# Shaping a minibinder against a UspA domain

The target, a UspA domain-containing protein from Betaproteobacteria: MYRKILVAYNGTPESRSALYSCIQLAPGADVEVHLLGVINLATYLMAGEFVAESAIRAEKTLLEQELIKGHKLLSDAGIKAIDHFESGEPVNVISDLVSKLAIDLVIVGHSRKKPMATRWWRGSVDTLLVEKVPCSVLVATDPCPP

The starting design, a 71-residue minibinder: SRRVRIRHDDRVVEVPVADVEPLGALDDRIAVVRDGRPYLVSPDGRLREISPAEAARFHGVLIFEPVPPPN

Co-folded model of the target and the binder:
């Protein structure tokens, strides 16, 4: 069904659910699977003298470590992923890769525990992605054990 | 506004609005969140608000498929 899958992963519990959803789809060896880490540079795009390069480097290192873990989880399940490490606004990064790679399924995590007040802000990645990309978006809300 | 198709297993529903968040599935039923409130999606795409206790029973993954806008 899907031939080119993009999974967004950053080590959070919701993004781990996205990885497990990809594994549960059990994509065949002819399915191209992409694993994406996005570093959001909005907090580091400062017009000024005090760019926190060490903070950006530390966050980049942590994300790279999470991608290695996510890649291993997929590999242990028999899925060979192509890793991507990108910087930018997550929805734009994902949308650009969807176009560039002709992705037909994006897999993202969704936190079920967001406070009501934060929901009225709009802008969860999954909501914006559904409106922006021309492909299917699988939104993982599992696991939520009793 | 834009319609969205929501899939769980072999079940597909169309919702006349795209500003919904996933809640999950329970048996053959699909639920979403809109404006912070949980809804059951009827087979014809109508949204019926459900209680938080009912909403807590919905789990699993939903696939959101784009529907082209009408010309």
């Amino acid at each position: 069904m899907y031939r080119k899958i993009l999974v967004a992963y950053n080590g959070t519990p919701e993004s781990r659910s996205a990885l497990y959803s990809c594994i549960q789809l059990a994509p065949g060896a002819d399915v191209e699977v992409h694993l994406l880490g996005v570093i959001n540079l909005a907090t580091y795009l400062m017009a000024g003298e005090f760019v926190a390069e060490s903070a950006i480097r530390a966050e980049k290192t942590l994300l790279e470590q999470e991608l290695i873990k996510g890649h291993k989880l997929l590999s242990d399940a028999g899925i060979k992923a192509i890793d991507h490490f990108e910087s930018g606004e997550p929805v734009n990064v994902i949308s650009d890769l969807v176009s560039k790679l002709a992705i037909d399924l994006v897999i993202v995590g969704h936190s079920r525990k967001k406070p009501m007040a934060t929901r009225w802000w709009r802008g969860s990645v999954d909501t914006l992605l559904v409106e922006k990309v021309p492909c299917s978006v699988l939104v993982a809300t599992d696991p939520c054990p009793p | 506004s834009r319609r969205v198709r929501i899939r769980h297993d072999d079940r597909v529903v169309e919702v006349p609005v795209a500003d919904v968040e996933p809640l999950g599935a329970l048996d053959d039923r699909i639920a979403v969140v809109r404006d912070g409130r949980p809804y059951l999606v009827s087979p014809d795409g109508r949204l019926r608000e459900i209680s938080p206790a009912e909403a807590a029973r919905f789990h699993g993954v939903l696939i959101f498929e784009p529907v082209p806008p009408p010309n």

The site centered on the target strand from C135 to T141. Binder residues L62 and F64 paired with it through backbone hydrogen bonds, while V61, I63 and F64 covered nonpolar side chains including L138 and V139. A second binder strand set E21 and P22 against H110. Residues numbered above 100 are the target's, and lower numbers are the binder's unless marked otherwise.

All structures and effects described here were computed, and none was confirmed by experiment. Each design was built from the running best and compared with it.

## The paired strand and the H110 patch

L23I/L62F/E65K was strongly disfavored by the calculation. L62 had shared a backbone hydrogen bond with V139, while L23 had only grazed R112 and T141, and E65 had grazed target Y2 and S136. The variant could not be placed reliably on the target, so its contacts were unknown, and no single substitution could be blamed.

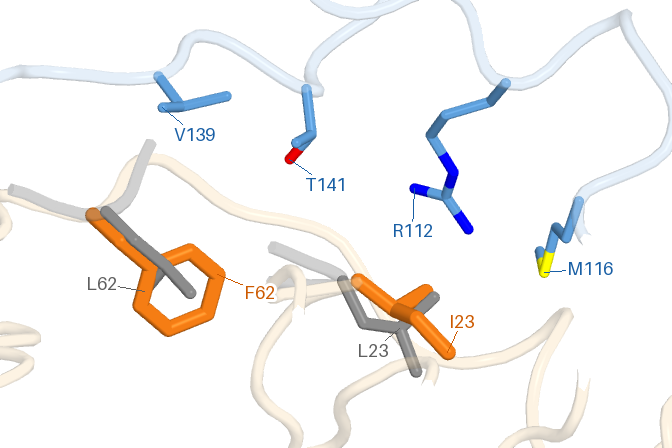
L62F and L23I near R112, M116, V139 and T141, with old side chains in gray, new ones in orange and target residues in blue. Dashes in these pictures mark polar contacts in a single prediction; the text counts only contacts that most of the models share.

F64Y was predicted to impair binding. F64 had rested against V130 and V139 while its backbone paired with V137, and the tyrosine version gave no dependable complex. Tyrosine adds only a hydroxyl, but burying that polar group between two valines would plausibly strip it of water without supplying a hydrogen-bond partner.

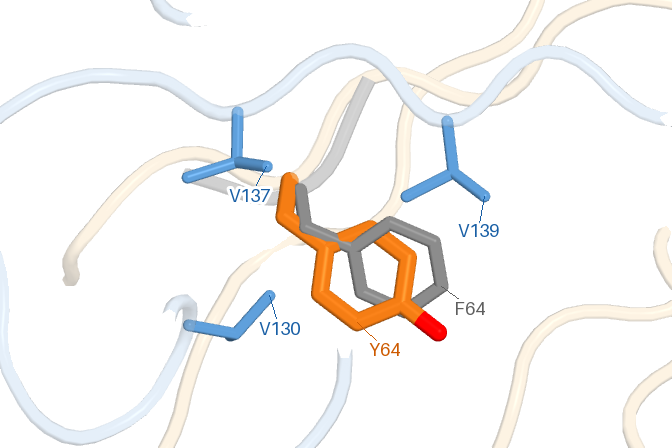
F64Y beside V130, V137 and V139.

E21K left predicted binding essentially unchanged and was not kept. The glutamate had lain against H110, whereas the lysine met T127, and neighboring P22 lost its contact with T141. Tolerance of a charge reversal suggested that charge mattered little at this strand position.

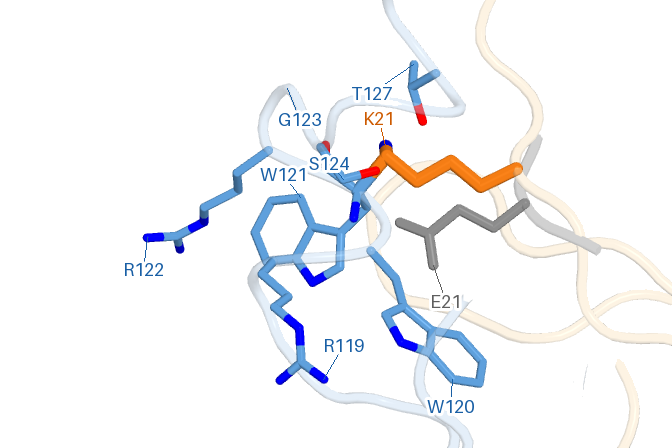
E21K with T127 and the target stretch from R119 to S124.

P22V was favored by the calculation and became the running best. Valine touched the same H110, V139 and T141 as proline had, so new partners did not explain the gain. Valine generally suits a strand better, since proline restricts the backbone and lacks an amide hydrogen, and that may have helped here.

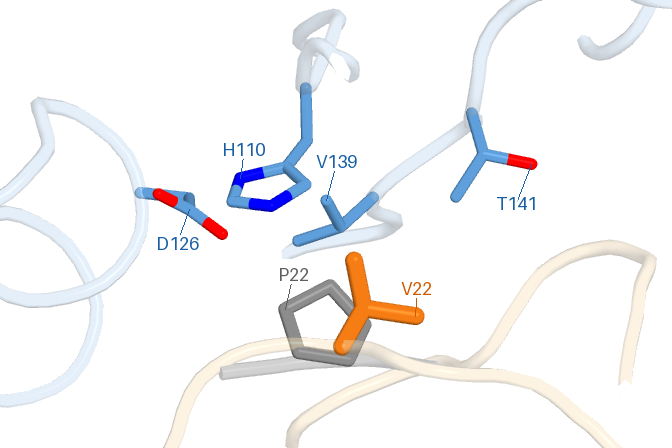
P22V among H110, D126, V139 and T141.

## Around the start of the paired strand

E21S/P52D/V61N was predicted to improve binding, and all three joined P22V in the running best. In the loop before the paired strand, N61 kept valine's contacts with L138 and A140 and added hydrogen bonds to target S21 and the backbone of T141. In the helix, D52 hydrogen-bonded to W120, where proline had made no lasting contact. Binder S21 gave up glutamate's packing against H110 for light contact with H110, R122, D126 and T127. The new hydrogen bonds offered a plausible explanation, though the credit could not be divided.

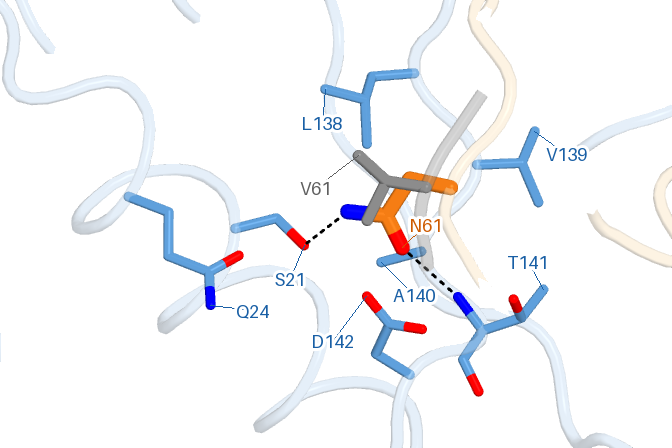
V61N with target S21, Q24 and the stretch from L138 to D142.

With L62I, predicted binding fell sharply. The backbone bond to V139 survived, and hydrogen bonds even appeared from R7 to target Y2 and from H59 to T141 and D142. The contacts did not explain the loss. Isoleucine differs from leucine in branching closer to the backbone, so side-chain shape may have mattered.

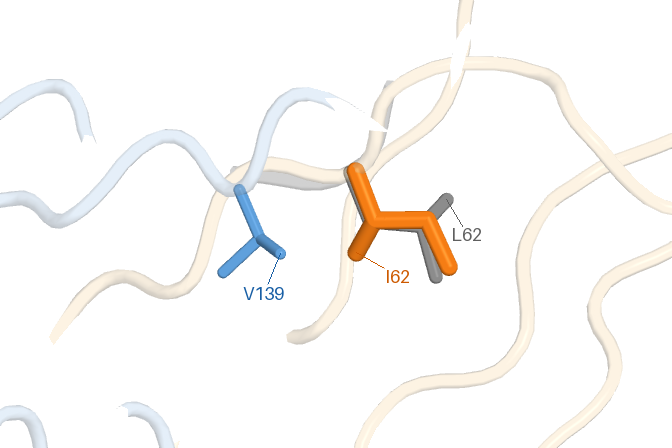
L62I opposite V139.

The calculation strongly disfavored H59F. This loop histidine had only brushed R112, yet with phenylalanine no trustworthy binding arrangement emerged. Its polar ring may have supported the loop in a way that its sparse target contacts did not reveal.

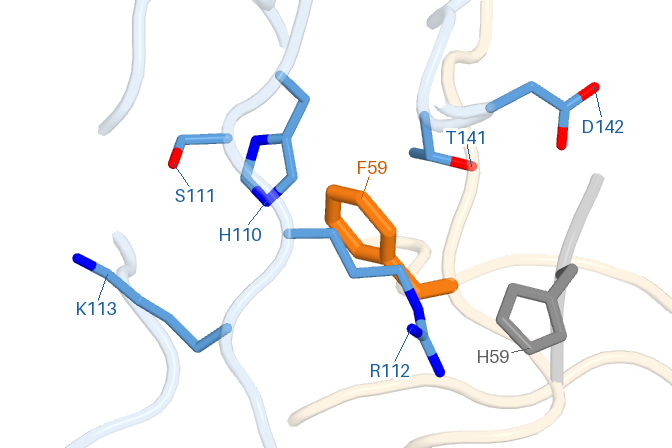
H59F laid onto the earlier design's pose, with H110 to K113, T141 and D142.

## The rim near the target's W120 loop

R34E was predicted to impair binding. Neither arginine nor glutamate made a sustained target contact from this strand, although N61 gained a hydrogen bond to the backbone of D142. The interface offered no explanation, and the charge reversal may instead have disturbed the binder itself.

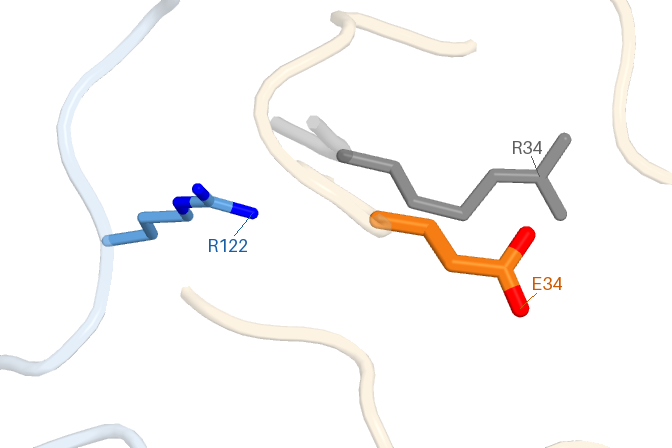
R34E shown with R122.

G36D made no appreciable difference to the calculation and was not carried forward. Glycine had skimmed W120, and aspartate skimmed R119 through R122, while H59 gained backbone hydrogen bonds with T141 and D142. An acid near two arginines can look attractive, but this loop residue formed no salt bridge.

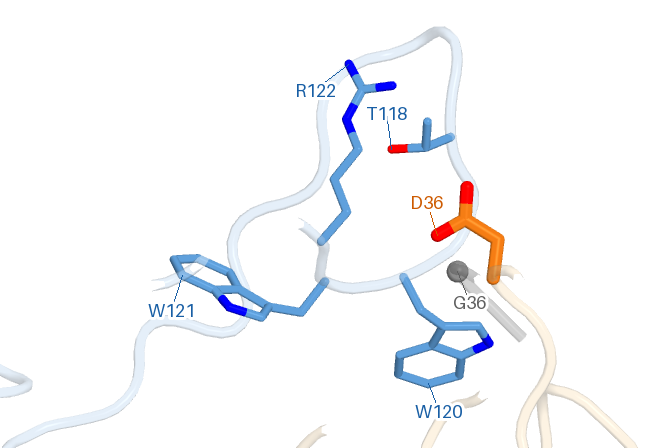
G36D near T118, W120, W121 and R122.

R2L/A56F brought a large predicted loss of binding. R2, in a loop, had lightly touched E131, and A56, in the helix, had done the same with R112. The variant had no reliable placement. Losing a positive charge near E131 or adding a bulky ring near R112 could each have contributed.

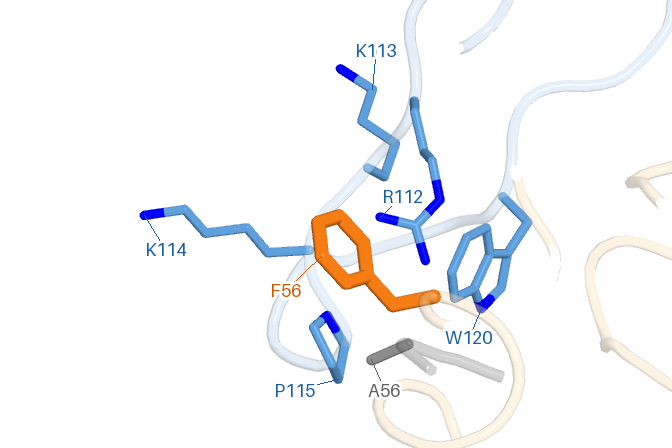
A56F laid onto the earlier design's pose, with R112 to P115 and W120.

## Across the two contact strands

L62E was strongly disfavored by the calculation, even though glutamate retained the backbone bond to V139. As with isoleucine, the contacts left the result unexplained. A charged replacement and a nonpolar one had both fared badly, suggesting a need for leucine's particular fit, perhaps within the binder.

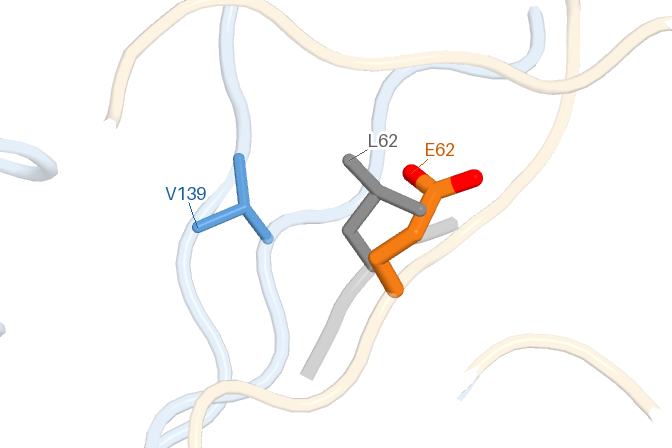
L62E opposite V139.

L23H was predicted to impair binding. In the running best, leucine lay against W120. Histidine instead hydrogen-bonded to R112 and R119 and pressed against R112 and M116, while H59 gained a backbone bond to T141. The added polar contacts apparently did not repay the loss of nonpolar packing against tryptophan.

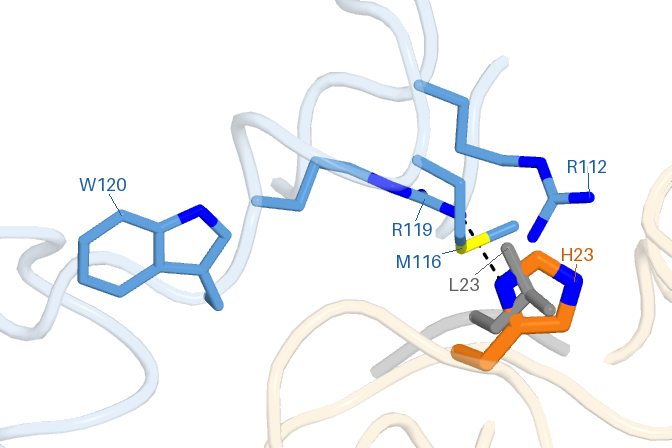
L23H among R112, M116, R119 and W120.

The calculation disfavored A56E/L62V. Where A56 had brushed R112, E56 leaned on W120, and V62 preserved the backbone pairing with V139. Elsewhere, R7 bonded to target Y2, V17 met E131 and the V22 backbone bonded to H110. None of these gains explained the decline. Losing L62 was a reasonable suspect, but the two substitutions were not separated.

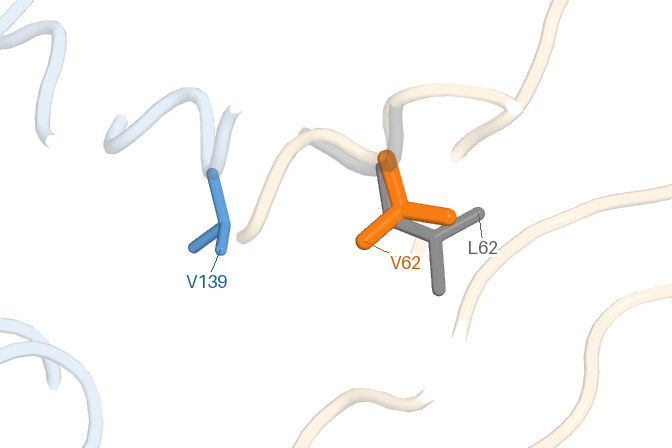
L62V opposite V139.

## The connecting loop and the V130 patch

H59L/N61L/F64M was predicted to impair binding severely, and no credible complex was obtained. Along with the histidine near R112, it removed the amide that had bonded to target S21 and T141 and the ring that had covered V130 and V139. Any of these losses could have mattered.

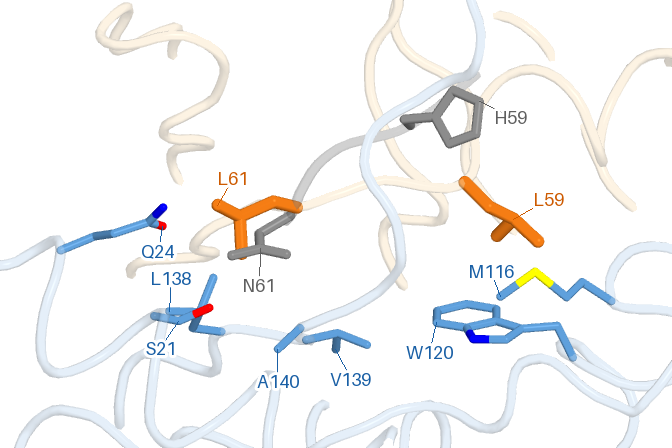
N61L and H59L with target S21, Q24, M116, W120 and L138 to A140.

A56E/H59R/N61D was heavily disfavored by the calculation, and the binder shifted on the target. E56 grazed W120 and W121 instead of R112, and position 59 moved from R112 to the side of K114, pairing two positive charges. D61 exchanged asparagine's contacts for a backbone bond with S111 and sat close to D126, another acid. Repulsion may have contributed, though these pairings could also have been consequences of the shift.

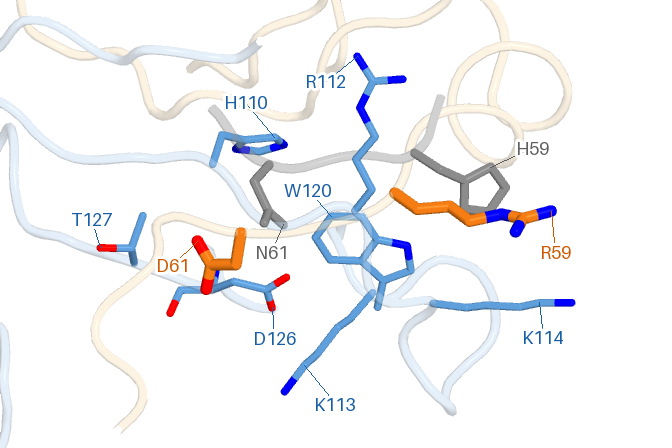
N61D and H59R, with the old binder laid onto the new pose near H110, R112 to K114, W120, D126 and T127.

A25P/F64L was favored by the calculation and became the running best. Position 25, on the same strand as V22, made no persistent target contact as either residue. L64 kept the contacts with V130, V137 and V139 and also reached D126. V17 met E131, and the backbones of V20 and V22 bonded to T127 and H110, respectively. Packing was lost between V22 and H110, N61 and A140, and P66 and C135. This design alone could not show which substitution helped.

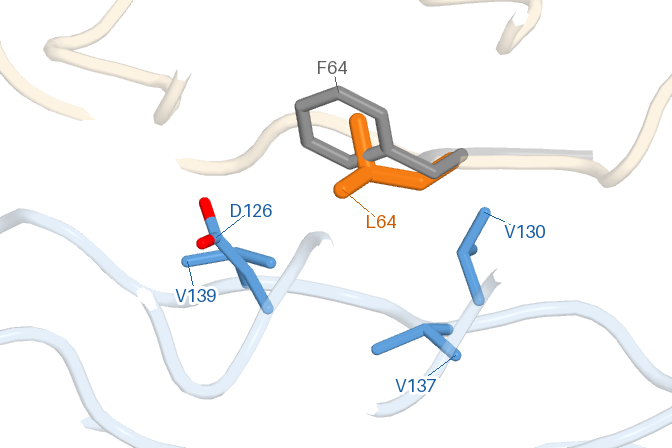
F64L among D126, V130, V137 and V139.

L64F was predicted to improve binding and gave a new running best. The restored phenylalanine dropped the D126 contact but held V130, V137 and V139. Binder S21 bonded to W121 and V22 again lay against H110, although D19 approached the like-charged E131. The V17 contact with E131 disappeared, as did backbone bonds from V22 to H110 and L23 to T141.

The ring probably filled this patch better than leucine. With F64 back, only A25P separated this design from the running best before A25P/F64L, which pointed to proline as the source of that earlier gain, perhaps through stiffening of the binder.

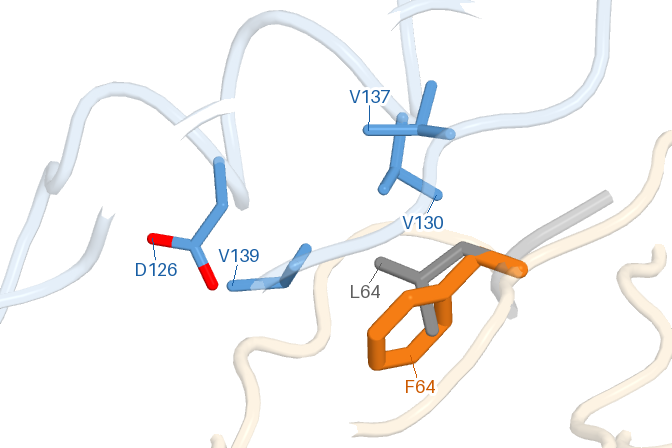
L64F among D126, V130, V137 and V139.

For H59Y/F64R, the calculation showed a steep loss and no dependable placement. H59 had by then settled against R112, and F64 covered V130 and V139. Arginine's charge would be expected to suit those valines poorly, but a larger ring at position 59 had already been disfavored alone, so either substitution could have been responsible.

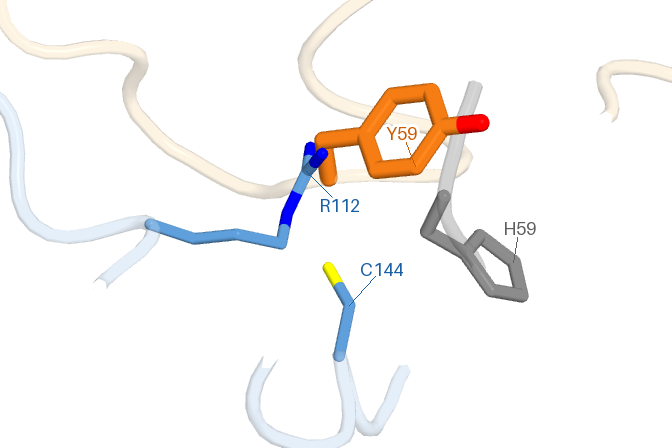
H59Y laid onto the earlier design's pose, with R112 and C144.

## The whole interface

The overall best was the design produced by L64F, which differed from the start by E21S/P22V/A25P/P52D/V61N. It was strongly favored over the starting design, and its interface was predicted with confidence.

Its sequence: SRRVRIRHDDRVVEVPVADVSVLGPLDDRIAVVRDGRPYLVSPDGRLREISDAEAARFHGNLIFEPVPPPN

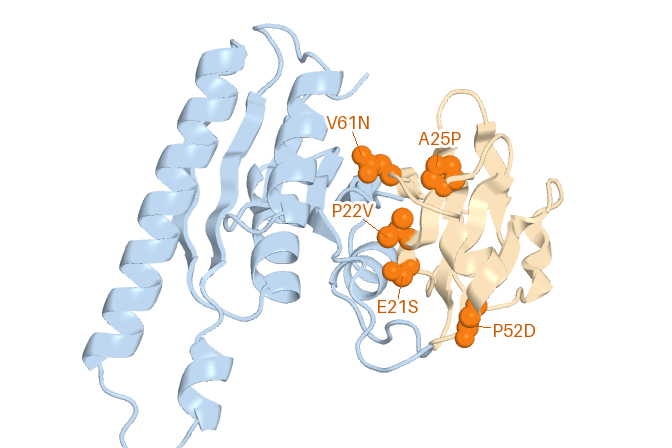
The final complex, with the target in pale blue, the binder in pale orange and side chains that differ from the start as orange spheres.

Against this target, the predictions favored a binder strand paired with V137 and V139, carrying leucine at 62 and phenylalanine at 64. Leucine was a workable but weaker choice at 64 in the calculation. I63 and P66, never varied, extended the packing over L138, P134 and C135. Beside that strand, the predictions preferred valine at 22 against H110, V139 and T141, a nonpolar leucine at 23 against W120 and W121, and proline at 25 outside the contact surface.

Around this core, small polar side chains were favored as a group. In the final model, N61 bonded to target S21 and T141, D52 to W120, and binder S21 to W121, S124 and D126. The predictions argued against replacing L62, putting polar groups at 23 or 64, exchanging H59 for a larger ring, or reversing the charge at 34. Extra hydrogen bonds alone were a poor guide, since several disfavored designs gained them.